# Nanobody design against ribosomal silencing factor RsfS from Chlorobiaceae

Target sequence: MKSEHESNEAMVQEIEESELLAQRIAELALEKKCEVVKILDVRGLTSITDFFVIATADSERKAKASADHILDELRTEEGERPLHVEGLDSQHWILLDYVDVVVHLFLPDERRFYDLESLWSDAPTTLVG

Starting nanobody, numbered sequentially along the chain: QVQLQESGGGLVQPGGSLRLSCAASGLISNINLLSWYRQAPGKERELVATTISFGIAVQYADSVKGRFTISRDNAKNTVSLQMNSLKPEDTAVYYCNLKPREDDEPYDYWGQGTQVTVSS

In silico complex, binder last:
């Protein structure tokens, strides 16, 4: 029984991988001085994704730089490419869709306006920094 | 300028089904937030379902999970709410709300509402 459970590392690894991916993305956002970086555990709250990473960038330039940093490092380190990238042109709300993890980079006013945290208020939330 | 028009409301018996639609006129940014709200008489407006761009993420109020399904038809520029196993407590005016991505001052749009009545 236990040896077969050890060979089922793919399922444990899958759960661990999406959470580790969310944590890595949060770290990358902090490296670019994003603020109020949160991970929302939306497993069981939506059928599509496991985690949101939500962060505030205080300028368009920082938002773009943070998005580029995340994109570049995940491609290099993990071989991860997003399914969708939206909002790079305006930089007020940038969305990076890594399927199991969706990244939301907002300017301060947009974070308050769209207020995803209230819409997913049932999600266990971790403030990373 | 974006305008939202809800349709599909009506009178239905408990256990019945309805499909609401929200049609948006005009061009809307690819990234946006679209939600269904409802307001029953004497109660505050409450969130029913929400979806982010292309259905990347969806969320439902606990009271409707498993019974309601939000979906998007990009070709028709519409969002729908399929409501199954309706209960009297689902009686309300249903509104769609759209928050498109804006580069300047963010603004949201509301439809005029469509009445859903679940009664024996």
């Amino acid at each position: 029984m236990k040896s077969e459970h050890e060979s089922n590392e793919a399922m444990v690894q899958e759960i661990e991988e999406s959470e580790l991916l969310a944590q890595r993305i949060a770290e990358l956002a902090l490296e670019k001085k994003c603020e109020v970086v949160k991970i929302l555990d939306v497993r069981g709250l939506t059928s599509i994704t496991d985690f949101f990473v939500i962060a505030t960038a205080d300028s368009e330039r920082k938002a773009k730089a943070s998005a580029d940093h995340i994109l570049d490092e995940l491609r290099t380190e993990e071989g991860e490419r997003p399914l969708h990238v939206e909002g790079l042109d305006s930089q007020h709300w940038i969305l990076l869709d890594y399927v199991d993890v969706v990244v939301h980079l907002f300017l301060p006013d947009e974070r308050r306006f769209y207020d995803l945290e209230s819409l997913w208020s049932d999600a266990p939330t971790t403030l990373v920094g | 300028q974006v305008q939202l028009q809800e349709s599909g409301g009506g009178l239905v018996q408990p256990g019945g089904s309805l499909r609401l639609s929200c049609a948006a006129s005009g061009l809307i940014s690819n990234i946006n937030l679209l939600s269904w709200y409802r307001q029953a008489p004497g109660k505050e407006r409450e969130l029913v379902a929400t979806t982010i761009s292309f259905g990347i993420a969806v969320q439902y109020a606990d009271s409707v999970k498993g019974r309601f399904t939000i979906s998007r038809d990009n070709a028709k520029n519409t969002v729908s709410l399929q409501m199954n196993s309706l209960k009297p407590e689902d009686t309300a005016v249903y509104y769609c709300n759209l928050k498109p991505r804006e580069d300047d001052e963010p603004y949201d749009y509301w439809g005029q509402g469509t009445q859903v009545t679940v009664s024996s």

All structures and changes in binding described here were computed, not measured.

## 1. I31M/V58T/R101Y

The predicted affinity conferred by I31M/V58T/R101Y roughly equaled that of the parent sequence, so the starting nanobody was kept. In CDR1, M31 lay against target residues E86, W93 and L95, as isoleucine had, and also reached I94. In CDR2, T58 preserved a backbone hydrogen bond to target T46.

The larger change was in CDR3. R101 had formed a salt bridge with target D89, hydrogen-bonded to S90 and leaned on W93. Tyrosine gave up the salt bridge but kept the S90 bond, rested against G87, S90 and W93, and bonded to the backbone of G87 and W93. Elsewhere, binder F54 gained contact with target H84 and E86, while binder D103 lost its backbone bond to H92. These gains and losses may have offset one another.

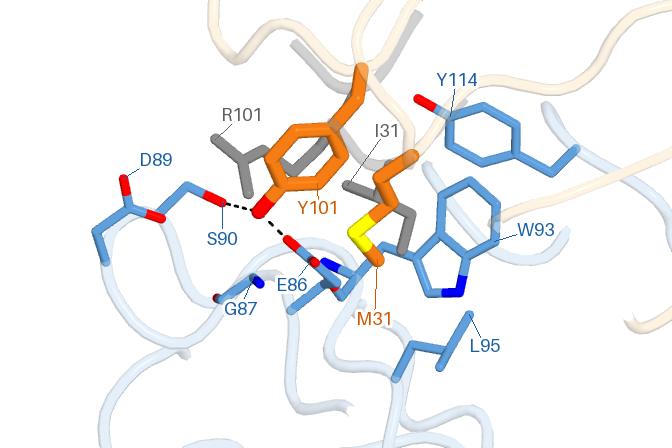
R101Y and I31M near target E86, D89, S90, W93 and L95, with old side chains in gray, new ones in orange and target residues in blue. In every panel, a dashed line is a polar contact in that particular model; the discussion ignores those that don't recur across predictions.

## 2. P106N

In simulations of the complex with the target, the P106N mutant was predicted to bind more favorably than the parent sequence, and it became the new parent. Proline at this CDR3 position had contacted only target F113. Asparagine kept that contact, settled against E110 on the same helical stretch and formed a hydrogen bond to it. Its amide can donate a hydrogen bond to a carboxylate, which proline cannot, and this probably contributed to the gain. Binder I56 also acquired a backbone hydrogen bond to target T49.

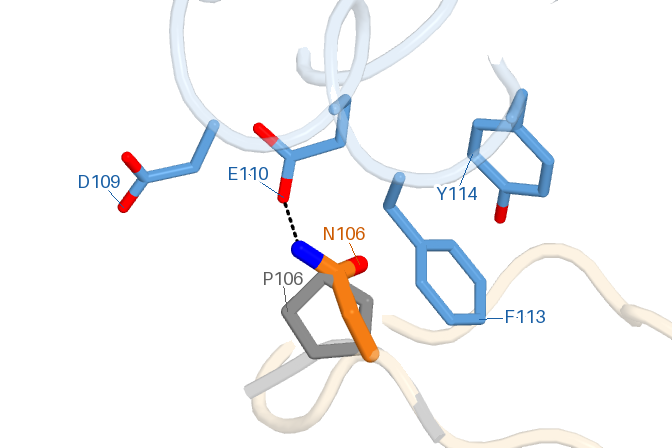
P106N beside target E110, F113 and Y114.

## 3. I31L

Versus the parent sequence, I31L was predicted to bind about equally well, and it was not adopted. Leucine covered the same target residues as isoleucine: E86, W93 and L95. The backbone bond between binder I56 and target T49 disappeared at no evident cost. This patch on the target's strands seemed to accept either branching pattern in an aliphatic side chain of this size.

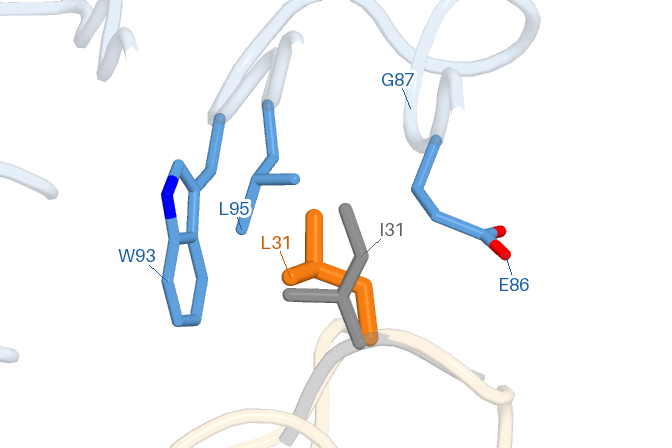
I31L against target E86, W93 and L95.

## 4. I31L/V58T/R101I

The computed affinity conferred by I31L/V58T/R101I exceeded that of the parent sequence, and all three mutations were carried forward. L31 again matched the contacts of isoleucine. T58 lost the backbone bond to target T46 and only grazed L45, T46 and W120, and the bond from binder I56 to target T49 was also absent.

In this parent, R101 had reached toward a target loop, touching G87, pairing with D89 and hydrogen-bonding to S90. Isoleucine instead nestled against the rings of target H92, W93 and Y114. Covering aromatic surface can be worth more than a salt bridge that competes with water. Since I31L had been neutral alone and position 58 had lost a bond, R101I was the likeliest source of the improvement, although no mutant isolated it.

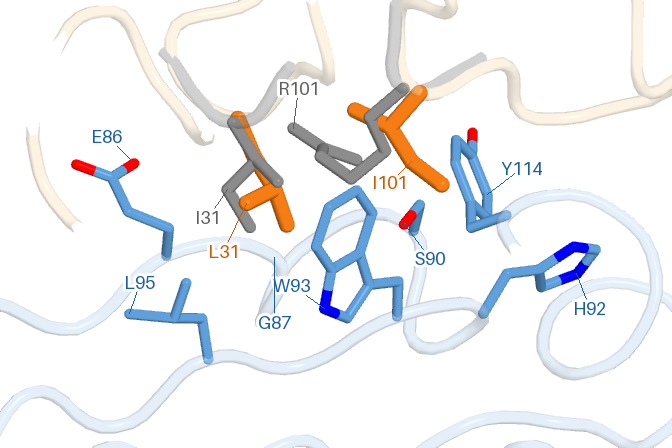
R101I and I31L among target E86, H92, W93, L95 and Y114.

## 5. A57G

When simulated with the target, the A57G mutant was expected to bind less favorably than the parent sequence, which was retained. The methyl group of A57 in CDR2 had sat against target F52 and W120, and glycine left only a faint contact with both. New interactions appeared elsewhere, from binder F54 to target E86, I56 to D97, and the I101 backbone to Y114, but they did not compensate. Removing the methyl probably left a gap beside the aromatic rings and may also have loosened the loop.

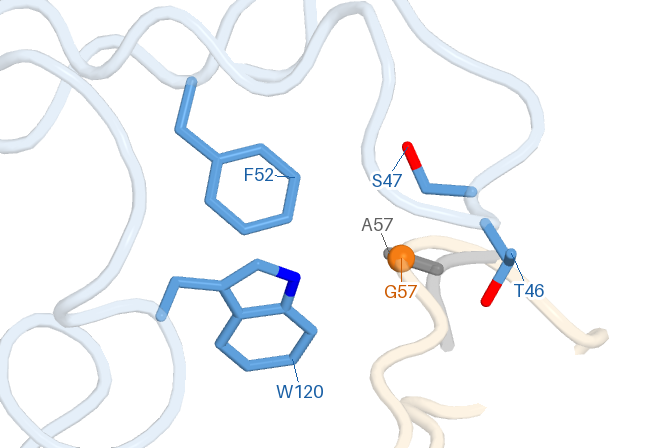
A57G next to target F52 and W120.

## 6. D108F

Compared with the parent sequence, D108F was predicted to bind far worse and was dropped. D108 in CDR3 had only brushed target F113, whereas phenylalanine lay fully against it. At the same time, binder N106 lost its hydrogen bond to target E110. Pairing aromatic rings is often favorable, but here the bulky side chain may have displaced the neighboring part of CDR3 and cost more than it added.

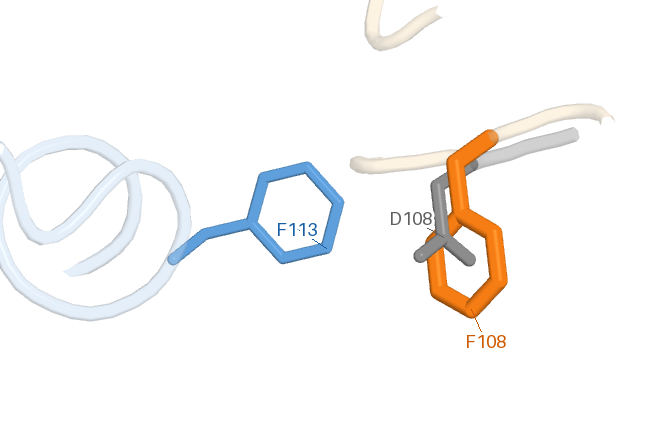
D108F beside target F113.

## 7. Y107K

The modelled affinity conferred by Y107K fell far short of that of the parent sequence, so tyrosine stayed. Both the old and the new side chain at this CDR3 position made only marginal contact with target F113, and the only other change was an added contact between binder I56 and target D97. The contacts did not explain the loss. One possibility was that Y107 supported the shape of CDR3 from within the nanobody.

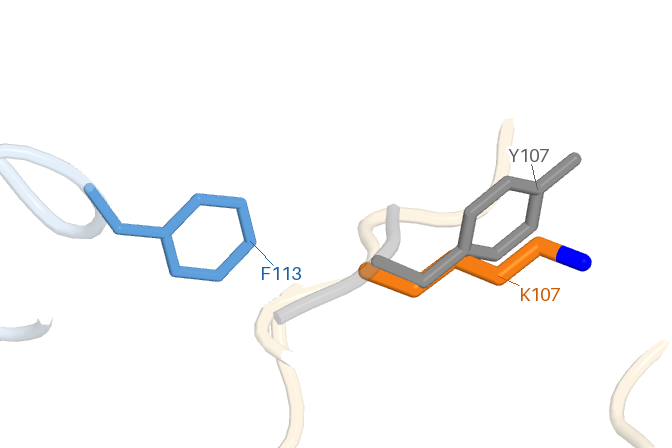
Y107K near target F113.

## 8. Y107R

In the simulated complex, the Y107R mutant was predicted to bind less favorably than the parent sequence and was set aside. Arginine, like tyrosine, merely skimmed target F113, so the contacts again offered no explanation. The predicted penalty was smaller than with lysine, perhaps because the flat guanidinium group imitates a ring somewhat better. The two mutants could not show whether losing the ring or adding a positive charge was responsible.

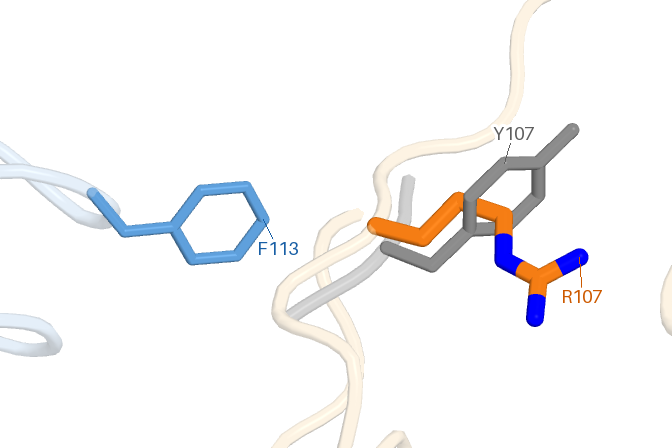
Y107R near target F113.

## 9. N106G

Against the parent sequence, N106G was predicted to bind far worse, and asparagine was kept. N106 had hydrogen-bonded to target E110 and rested on E110 and F113. With glycine, the nanobody could not be placed reliably on the target, so no new contacts could be described. Glycine offers no side chain for either interaction and gives the backbone more freedom, and both effects could have unsettled CDR3.

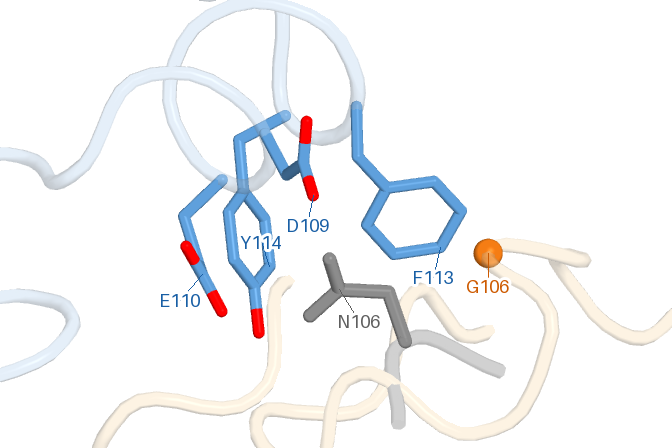
N106G with target E110, F113 and Y114.

## 10. G55P/T58V/N106S

The affinity expected from G55P/T58V/N106S trailed that of the parent sequence by a wide margin, and none of the mutations was kept. In the parent, G55 in CDR2 had been at the fringe of target I48, T58 had lightly touched L45, T46 and W120, and N106 had bonded to E110. The mutant's binding geometry was too uncertain to interpret.

Proline could have restricted a CDR2 turn that needed glycine, and serine may have been too short to replace asparagine. Valine at 58 was the least suspect, having been present in earlier parents, but the effects could not be separated.

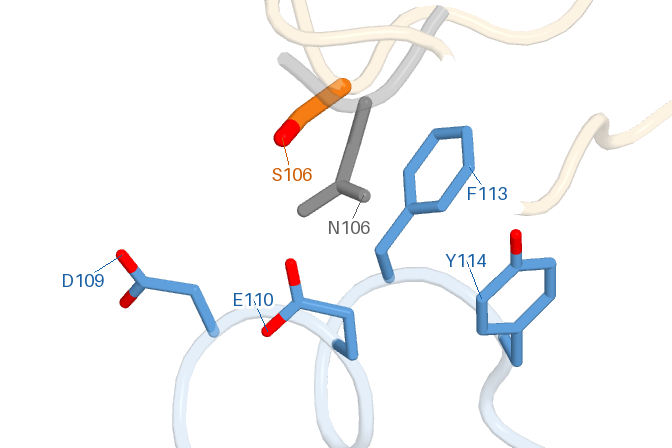
The N106S mutation with target E110, F113 and Y114.

## 11. P100L

Simulated in complex with the target, the P100L mutant was computed to bind more favorably than the parent sequence and replaced it. Leucine at this CDR3 position made the same backbone hydrogen bond to target Y114 as proline, with no new side-chain contact. The differences lay around it. The backbone of binder I101 now bonded to Y114, N106 also hydrogen-bonded to Y114, and D108 moved into closer contact with target F113. Binder A57 lost contact with target W120, and I101 with W93.

Releasing the proline ring probably let CDR3 fit more closely around F113 and Y114. On that reading, the benefit came from loop shape more than from leucine's hydrophobicity.

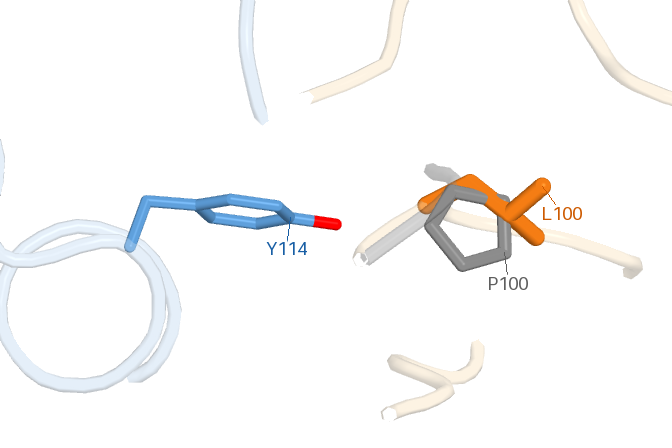
P100L beside target Y114.

## 12. D108T

Relative to the new parent sequence, D108T was predicted to bind about equally well, and aspartate was retained. Threonine drew back from target F113 to a glancing contact, while binder N30 gained contact with target E86, I52 with F52, and A57 with W120. The negative charge at 108 therefore appeared dispensable. Although the parents differed, this suggested that the earlier penalty for phenylalanine had arisen from its bulk.

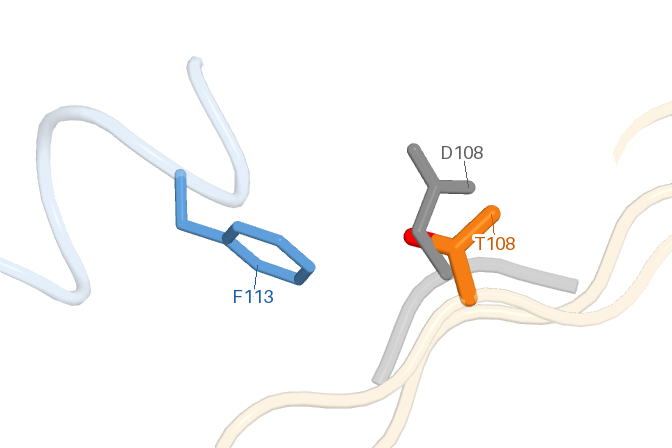
D108T near target F113.

## 13. T58R

The predicted affinity conferred by T58R was about level with that of the parent sequence, which stayed unchanged. Threonine had lain at the margin of target L45, T46, S47 and W120, and arginine was similarly peripheral to the last three. Binder A57 regained contact with target W120, and binder Q59 formed hydrogen bonds to target D122 and the L119 backbone, without a net benefit. The side chain at 58 probably faced mostly solvent, which would explain its tolerance of a long, charged residue.

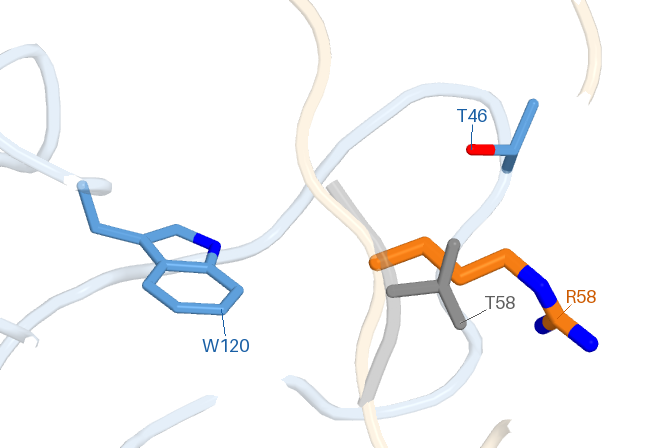
T58R near target T46 and W120.

## 14. N106P

In simulations with the target, the N106P mutant was predicted to bind less favorably than the parent sequence, and the reversion was discarded. Asparagine had hydrogen-bonded to target E110 and Y114 while lying against E110 and F113. Proline kept only the F113 contact. Binder L100 also lost its backbone bond to Y114, and a new contact between binder I101 and target E110 did not make up the difference. The predicted preference for asparagine over proline thus held in two sequence backgrounds.

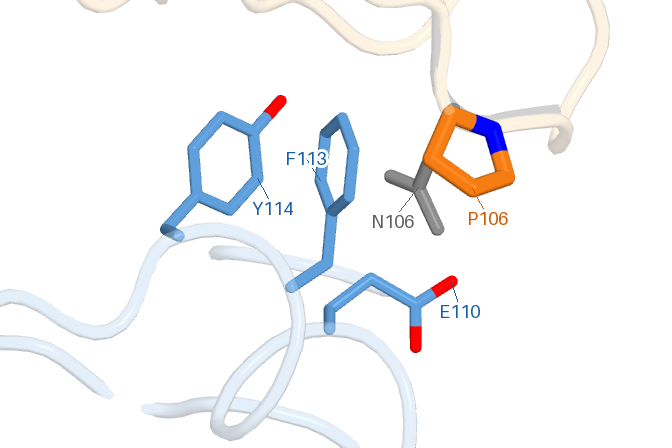
N106P beside target E110, F113 and Y114.

## 15. L33I/L100T/N106P

Versus the parent sequence, L33I/L100T/N106P was computed to bind worse and was not carried forward. In CDR1, I33 retained leucine's contacts with target Y114, L116 and L119 and added W93. T100 kept the backbone bond to Y114. P106 touched target F113 and Y114 but lacked asparagine's hydrogen bonds, and binder I101 lost its contacts with H92 and Y114, including the backbone bond. Binder N30 gained a hydrogen bond to target E86, and I52 a contact with F52.

N106P had been unfavorable alone and could have accounted for the decline, leaving the effects of L33I and L100T unresolved.

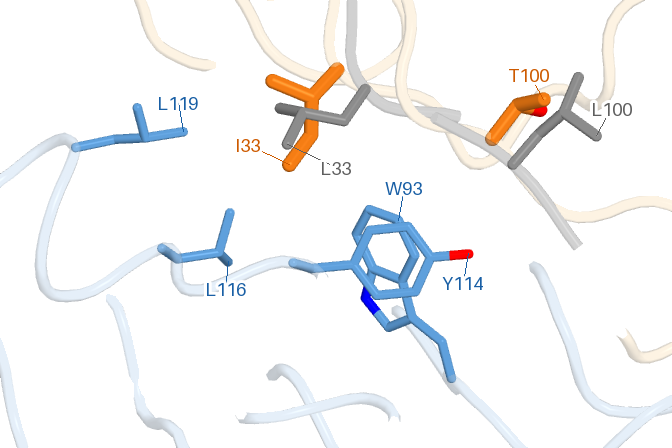
L33I and L100T with target W93, Y114, L116 and L119.

## The resulting design

The best design was mutant 11, which carried I31L/V58T/P100L/R101I/P106N relative to the start. It was predicted to bind far better than the starting nanobody, with a confidently modelled interface.

Final sequence: QVQLQESGGGLVQPGGSLRLSCAASGLISNLNLLSWYRQAPGKERELVATTISFGIATQYADSVKGRFTISRDNAKNTVSLQMNSLKPEDTAVYYCNLKLIEDDENYDYWGQGTQVTVSS

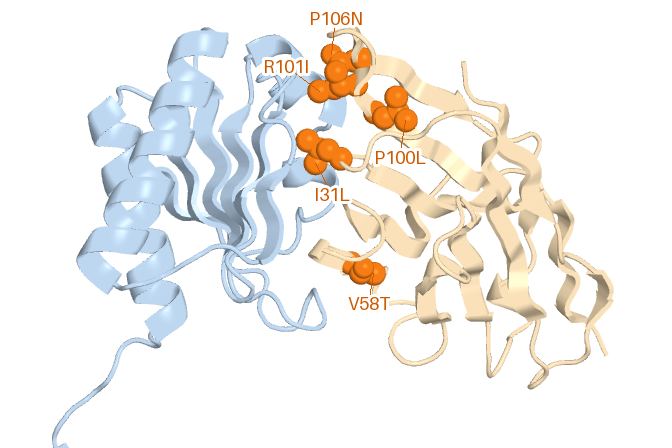
The final complex, with the target in pale blue, the nanobody in pale orange and side chains that differ from the start as orange spheres.

## What the predictions favored against RsfS

The predictions favored nonpolar side chains over the target's aromatic and aliphatic surface. Binder L31 covered target E86, W93 and L95, where isoleucine served equally well. Binder L33 and L47 met target L119, with L33 also reaching Y114 and L116. In CDR2, I52 lay against target W93, L116 and W120, and I56 against H84, L95, D97 and V102, while T50 and Q59 also contacted W120. Of these, only positions 31 and 33 were varied. Beside target F52, position 57 did better with alanine's methyl group than with glycine.

The clearest preferences were in CDR3, around target E110, F113 and Y114, where binder K99 also rested on the two rings. Asparagine was favored at 106, hydrogen-bonding to both E110 and Y114. Leucine was preferred to proline at 100, and isoleucine at 101, against target H92 and Y114, belonged to an improved combination that gave up the salt bridge to D89. Position 107 favored tyrosine despite its minimal contact, position 108 accepted a small polar residue, and position 58 was permissive.

The predictions argued against glycine at 57 or 106, proline at 100 or 106, lysine or arginine at 107, phenylalanine at 108, and the combination G55P/T58V/N106S. Framework residue D62 remained close to the like-charged target D122, a possible repulsion that no mutant tested.